The target is a carrier domain-containing protein: MPENAELRKVADFLATQPAAAEVTYDDLTRAKTREELGISSLNMILILVNYLKEHTGGTVALKPEWVSRLNDVEGILSVFREIDRESRTAASA

The starting design is a 91-residue minibinder: SLSPEEVIRKLDREFERALRSIDDIEAFIRGVEQIIRLAEEFLREEERRGRNSRRRRRFVEYLSRILDALTQFLGVFEEELEREEERERRR

A model of the two together, with the target as the first chain:
């Protein structure tokens, strides 16, 4: 079966982050919470800020409402997906 | 004095404490500002040590990255506070 491409993208990014380098694609498929991934709230903010810089070139600003969504894996994925969507919109403007 | 691991855990706990006030943006901003000052103090202490092991150099890099990220994060919430104050001024 082919891997989920969006999940693979997130896993590949996390592998570049010192605070999440041990998190694998398989971990993302199995874990329910951020805590199960071993990522602290503070480190999750660091990772999110880095993602915004590296994947959007700074064209997408962090939104305060994202912070409460970072406590579980589905929330994290939804935030990354929203960032990707907004990045495509900003690039076409 | 605290080890790098103990400092990281302390910063994590302080951030979790600040998150409990996220619905009170002014209180949250003050909490994050406190964490920034604390991390700056730890960074200054580490820089005073002079020669550092690889473990300690990675710790300094971590503190620098956290400070940069928290500063950007703080700016987002400061803008949110300004939007709330603007809405209140309109009656």

The site is largely hydrophobic. The binder's third helix lies along target Leu42, Ile45, Leu46, Val49, Leu62, Pro64 and Val67. Its first helix contributes Phe15 and hydrogen bonds to target Ser40 and Ser41. All structures and binding effects here are a prediction model's presumably reasonable guesses, not measurements.

## Design 1

Is the variant with glutamate 16 to serine and phenylalanine 73 to glutamate a stronger binder than the start?

No, it is predicted to be far weaker. Binder position 16 loses its hydrogen bond to target Ser41. Glu73 trades the ring's packing against target Ile45 and Val67 for contact with Ala61 and a hydrogen bond to Leu62's backbone, and the binder shifts. A charge probably suits this greasy patch poorly.

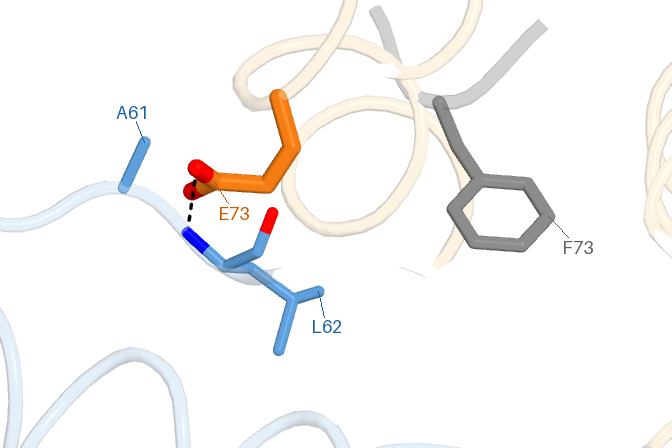
Phenylalanine 73 (gray) to glutamate (orange) beside target Ala61 and Leu62 (blue), with the old binder overlaid on the new pose. In every panel, a dashed line is a polar contact in that particular model; some don't hold up in repeat predictions, and the text doesn't count them.

## Design 2

Does mutating leucine 70 and glutamate 80 to tryptophan impair binding?

Yes, predicted binding is severely impaired. Binder Leu70 originally rests against target Leu42, while Glu80 grazes target Pro64. The variant cannot be placed reliably, so crowding by the large rings is only a possibility.

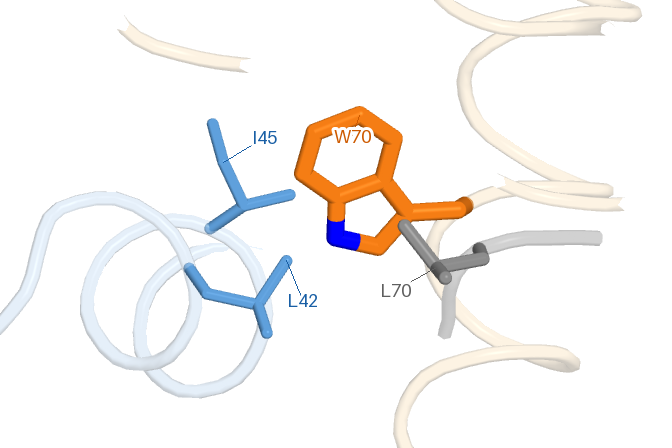
Leucine 70 to tryptophan, with target Leu42 and Ile45.

## Design 3

Is binding lost with leucine 19 to tyrosine and arginine 65 to glutamate?

No, it is predicted to be preserved. Where leucine hardly reached the target, binder Tyr19 meets target Ser41, Val67 and Asn71, hydrogen bonding to Asn71 and the Val67 backbone. Binder position 65 still only brushes target Leu46. The added contacts bring no clear gain, and the start remains the current lead.

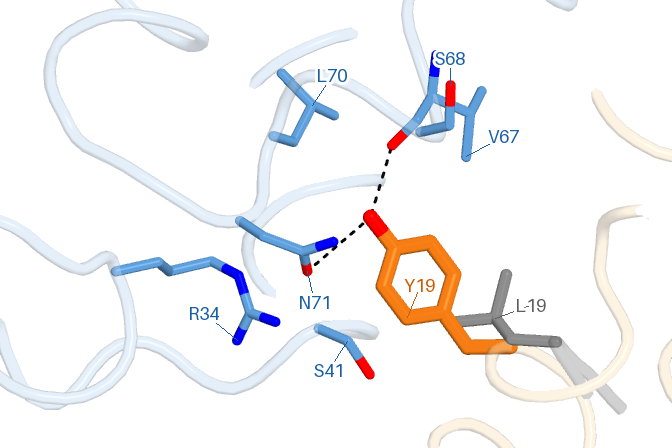
Leucine 19 to tyrosine, with target residues including Ser41, Val67 and Asn71.

## Design 4

Do phenylalanine 15 to valine and glutamate 16 to tyrosine make a stronger binder than the current lead?

No, a much weaker one is predicted. Binder Val15 still touches target Ser41, Leu42 and Ile45, but probably fills the space less fully than a ring. Tyr16 also forfeits the hydrogen bond to target Ser41, so either mutation could be responsible.

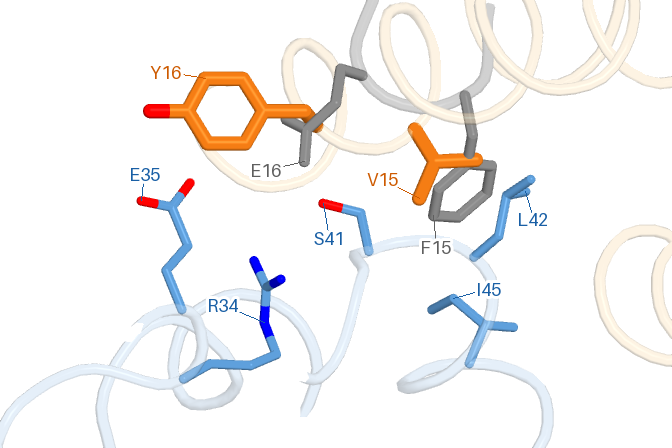
Phenylalanine 15 to valine and glutamate 16 to tyrosine, near target Ser41, Leu42 and Ile45.

## Design 5

Do alanine 69 to glutamate and phenylalanine 73 to tyrosine impair binding?

Yes, modelled binding falls sharply, with no dependable bound arrangement. In the current lead, binder Ala69 faces target Leu46 and Val49, and Phe73 faces target Ile45, Leu62 and Val67. Both mutations add polar groups that may be costly to bury there.

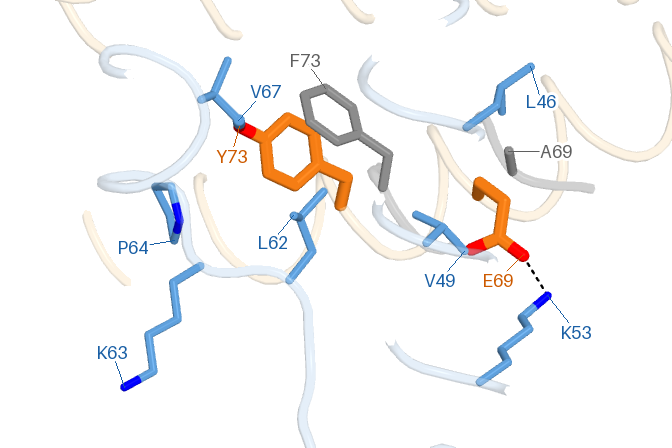
Alanine 69 to glutamate and phenylalanine 73 to tyrosine, near target Leu46, Val49, Leu62 and Val67.

## Design 6

Is binding lost with arginine 65 to glutamate and phenylalanine 77 to glutamate?

Yes, predicted binding declines steeply. Binder position 77 keeps target Pro64 but loses Val67, and binder Phe73 loses target Ile45. Position 65 stays marginal, and its mutation is tolerated in design 3, so replacing the hydrophobic ring with a charge is the likelier cause.

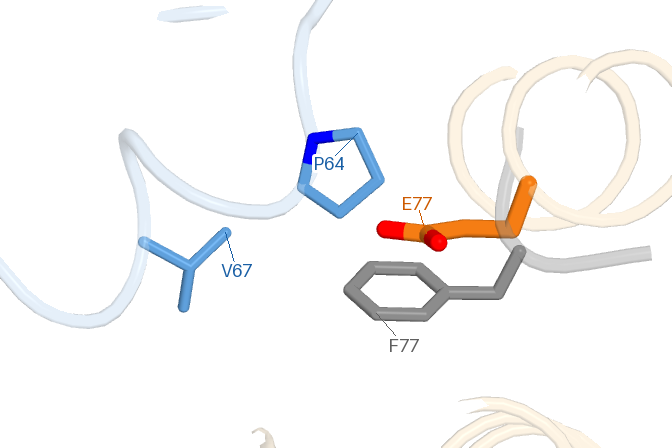
Phenylalanine 77 to glutamate, with target Pro64 and Val67.

## Design 7

Is the variant with isoleucine 66 to alanine and alanine 69 to serine a stronger binder than the current lead?

Yes, it is predicted to be stronger, and both mutations are carried forward. On the binder's third helix, position 66 keeps target Leu46 but releases Leu42, while position 69 keeps target Val49 but releases Leu46. These losses do not explain the gain. Less bulk at 66 might let the helix settle better, but neither mutation is tested alone.

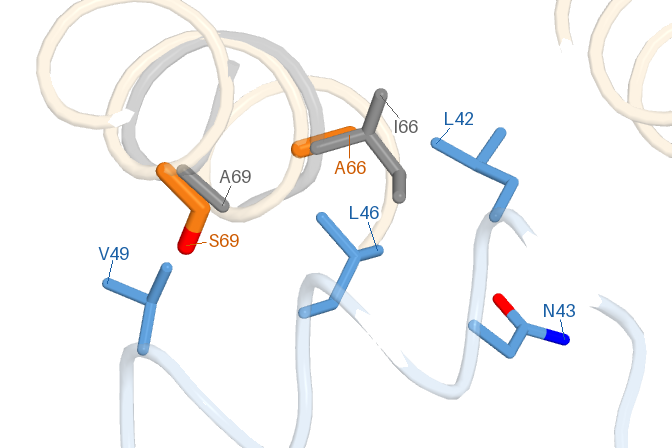
Isoleucine 66 to alanine and alanine 69 to serine, with target Leu42, Asn43, Leu46 and Val49.

## Design 8

Do phenylalanine 15 to tyrosine and phenylalanine 77 to histidine impair binding?

Yes, computed binding is far poorer, and the binder's placement becomes uncertain. Its Phe15 normally covers target Ser41, Leu42 and Ile45, and its Phe77 covers target Pro64 and Val67. Both replacements keep a ring but add polarity, suggesting that aromatic shape alone is insufficient.

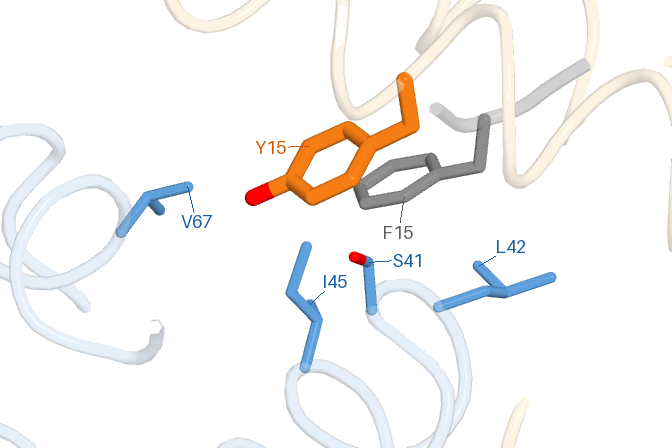
Phenylalanine 15 to tyrosine, with target Ser41, Leu42, Ile45 and Val67.

## Design 9

Is binding lost with phenylalanine 28 to leucine and glutamine 72 to isoleucine?

No, a gain is predicted, and this becomes the current lead. Binder position 28, in the second helix, has no consistent target contact before or after. Ile72 skims target Val49 and Lys53, as glutamine did, and now Leu62 too. Elsewhere, binder Asp68 gains a salt bridge to target Lys53, while binder Phe73 leaves target Leu62. The benefit may be indirect and cannot be assigned to either mutation.

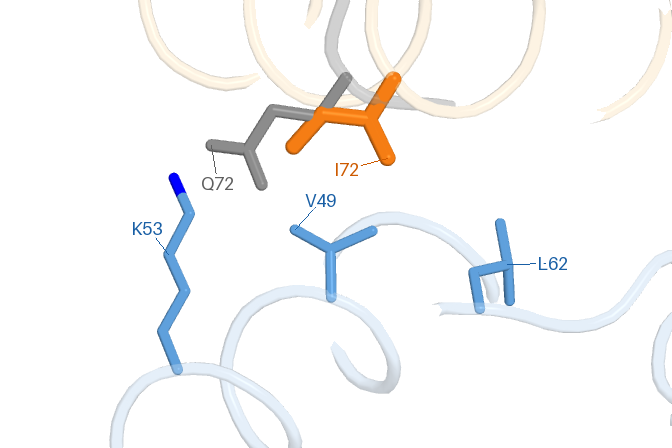
Glutamine 72 to isoleucine, with target Val49, Lys53 and Leu62.

## Design 10

Does mutating phenylalanine 15 and glutamate 16 to isoleucine give a stronger binder than the current lead?

No, it is expected to be far weaker, and no reliable complex emerges. Branched isoleucine may poorly mimic the flat ring against target Leu42 and Ile45, and it cannot reproduce glutamate's hydrogen bond to target Ser41.

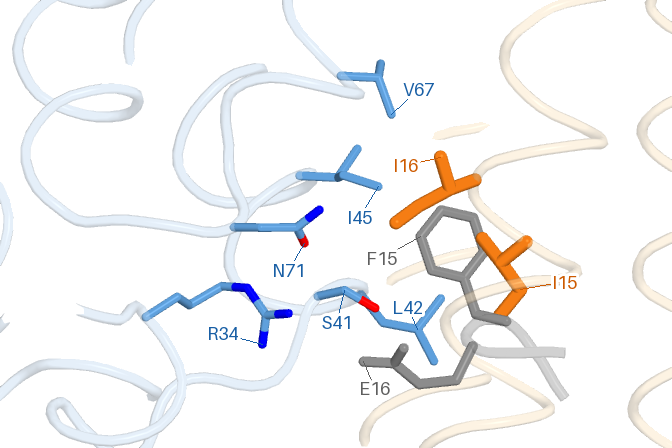
Phenylalanine 15 and glutamate 16 to isoleucine, near target Ser41, Leu42 and Ile45.

## Design 11

Do leucine 70 to glutamate and glutamate 80 to tryptophan impair binding?

Yes, predicted binding suffers greatly, leaving the new contacts uncertain. Binder Leu70 and Glu80 previously lie against target Leu42 and Pro64, respectively. A charge beside that target leucine is plausibly unfavorable, but design 2 shares the tryptophan at 80, which could account for both losses.

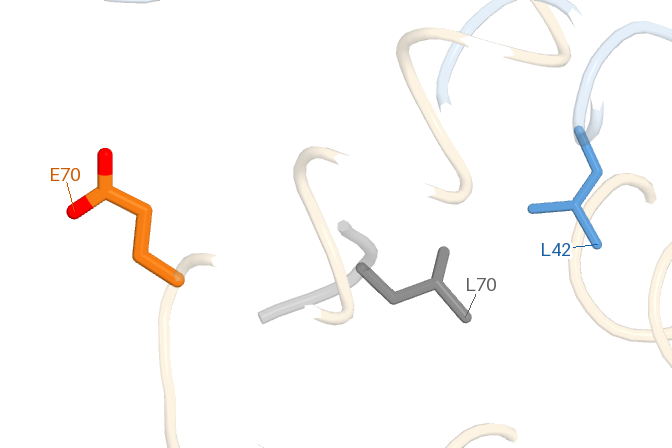
Leucine 70 to glutamate beside target Leu42, with the variant overlaid on the earlier design's pose.

## Design 12

Is binding lost with isoleucine 22 to methionine and glutamate 80 to aspartate?

Yes, modelled binding declines. Binder loop residue 22 still meets target Val67, and residue 80 still meets target Pro64, so the contacts offer no explanation. Flexible methionine or shorter aspartate may fit less snugly.

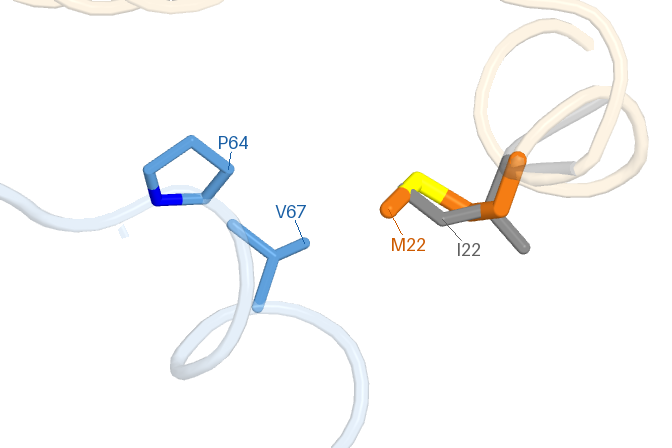
Isoleucine 22 to methionine, with target Pro64 and Val67.

## Design 13

Do aspartate 12 to serine and tyrosine 62 to phenylalanine make a stronger binder than the current lead?

No, predicted binding is about equivalent, and the current lead stays. Binder position 12 loses its hydrogen bond to target Ser40. Position 62 loses its bond to target Asn43, though its ring remains against Leu46. These bonds may add little because water can satisfy the same groups.

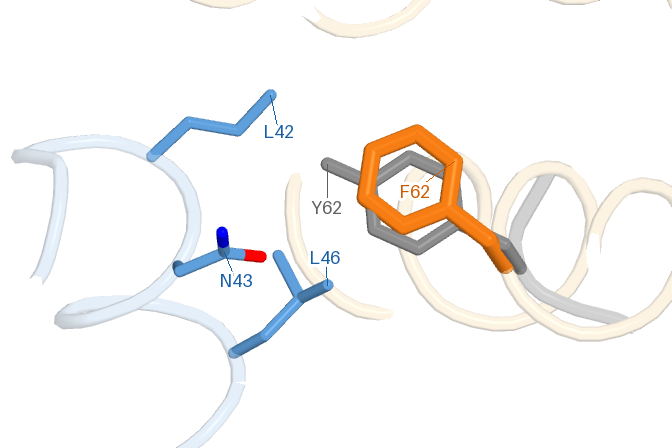
Tyrosine 62 to phenylalanine, with target Leu42, Asn43 and Leu46.

## Design 14

Do phenylalanine 15 to histidine and serine 69 to methionine impair binding?

Yes, a large loss is predicted, with no trustworthy placement. Histidine offers a more polar ring to target Leu42 and Ile45, while methionine may overcrowd the spot where serine meets target Leu46 and Val49.

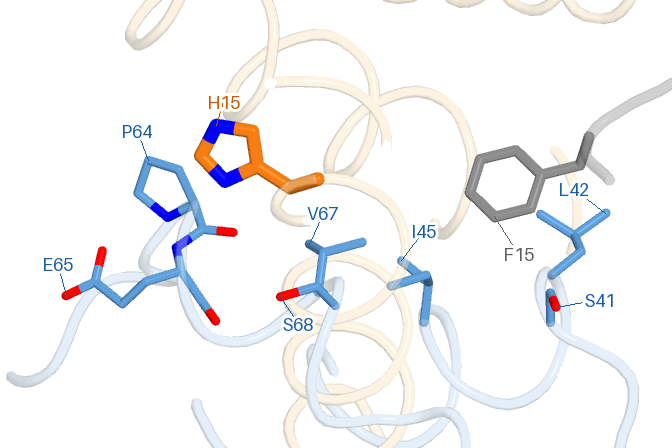
Phenylalanine 15 to histidine near target Ser41, Leu42 and Ile45, with the variant overlaid on the earlier design's pose.

## Design 15

Is binding lost with phenylalanine 73 to alanine and arginine 83 to lysine?

Yes, computed binding drops heavily, and the complex is poorly defined. Alanine removes the ring covering target Ile45 and Val67. That seems more consequential than exchanging positive side chains at binder position 83, which only grazes target Pro64 in the current lead.

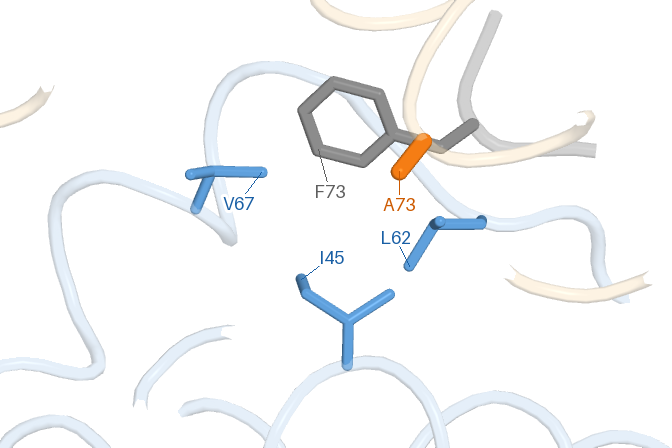
Phenylalanine 73 to alanine, with target Ile45, Leu62 and Val67.

## Design 16

Is the variant with phenylalanine 15 to tyrosine and phenylalanine 77 to methionine a stronger binder than the current lead?

No, it is predicted to be much weaker. Binder Tyr15 retains target Ser41, Leu42 and Ile45, but Met77 holds only target Pro64, losing Val67. That loss or tyrosine's hydroxyl may be responsible. New hydrogen bonds from binder Asp12 to the target backbone do not compensate.

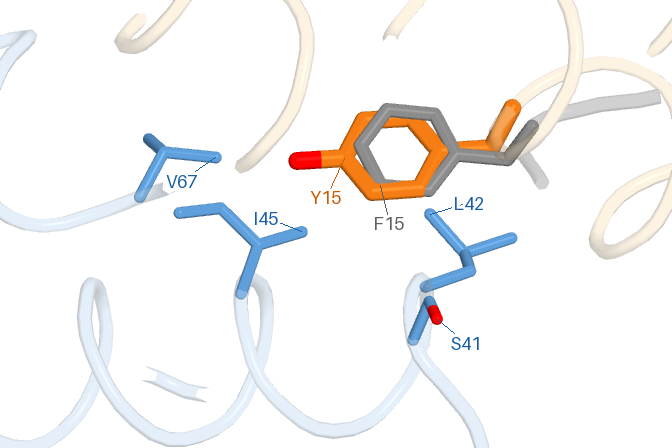
Phenylalanine 15 to tyrosine, with target Ser41, Leu42, Ile45 and Val67.

## Design 17

Do tyrosine 62 to tryptophan and phenylalanine 73 to leucine impair binding?

No, predicted binding is left roughly intact, though neither mutation is kept. Binder Trp62 preserves the hydrogen bond to target Asn43 and contact with Leu46, and adds Leu42. Leu73 exchanges target Ile45 and Val67 for Leu62. Leucine may be hydrophobic enough here, or tryptophan may offset a loss.

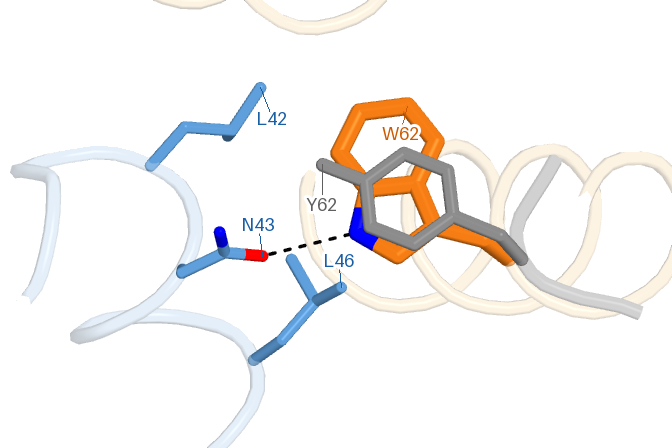
Tyrosine 62 to tryptophan, with target Leu42, Asn43 and Leu46.

## Design 18

Is binding lost with glutamate 16 to glutamine and arginine 65 to methionine?

No, it is expected to be about the same, so the current lead stands. Binder Gln16 removes a negative charge near target Glu35 but loses the hydrogen bond to target Ser41. Met65 settles against target Leu46, which arginine only brushed, and binder Asp12 gains bonds to the target backbone. These effects may cancel.

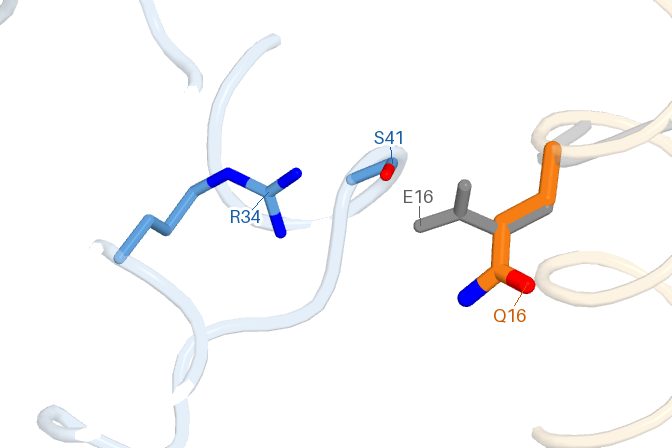
Glutamate 16 to glutamine, with target Arg34 and Ser41.

## What the predictions favor

The best overall is design 9, predicted to bind far better than the start: SLSPEEVIRKLDREFERALRSIDDIEALIRGVEQIIRLAEEFLREEERRGRNSRRRRRFVEYLSRALDSLTIFLGVFEEELEREEERERRR

It carries phenylalanine 28 to leucine, isoleucine 66 to alanine, alanine 69 to serine and glutamine 72 to isoleucine, and its interface is modelled with confidence.

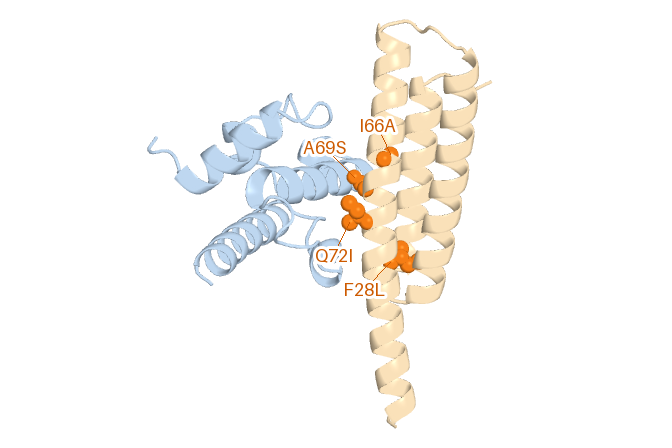
The final complex, with the target pale blue, the binder pale orange and the mutated side chains as orange spheres.

The predictions favor a hydrophobic binder face: Phe15 against target Leu42 and Ile45, Leu70 against target Leu42, Phe73 against target Ile45 and Val67, and Phe77 against target Pro64 and Val67. Leucine can serve at 73, at least alongside Trp62. They also favor small binder residues at 66 and 69, an aromatic ring at 62, and Leu28 with Ile72, a pair that comes with the salt bridge from binder Asp68 to target Lys53.

Hydrogen bonds from binder positions 12, 16, 19 and 62 appear more negotiable. Because the mutations come in pairs, individual assignments remain inferences. Still, the predictions argue against bulk at binder position 69, against replacing Phe15 or Phe77, against alanine at 73, and against charged or polar substitutes for the large hydrophobic side chains.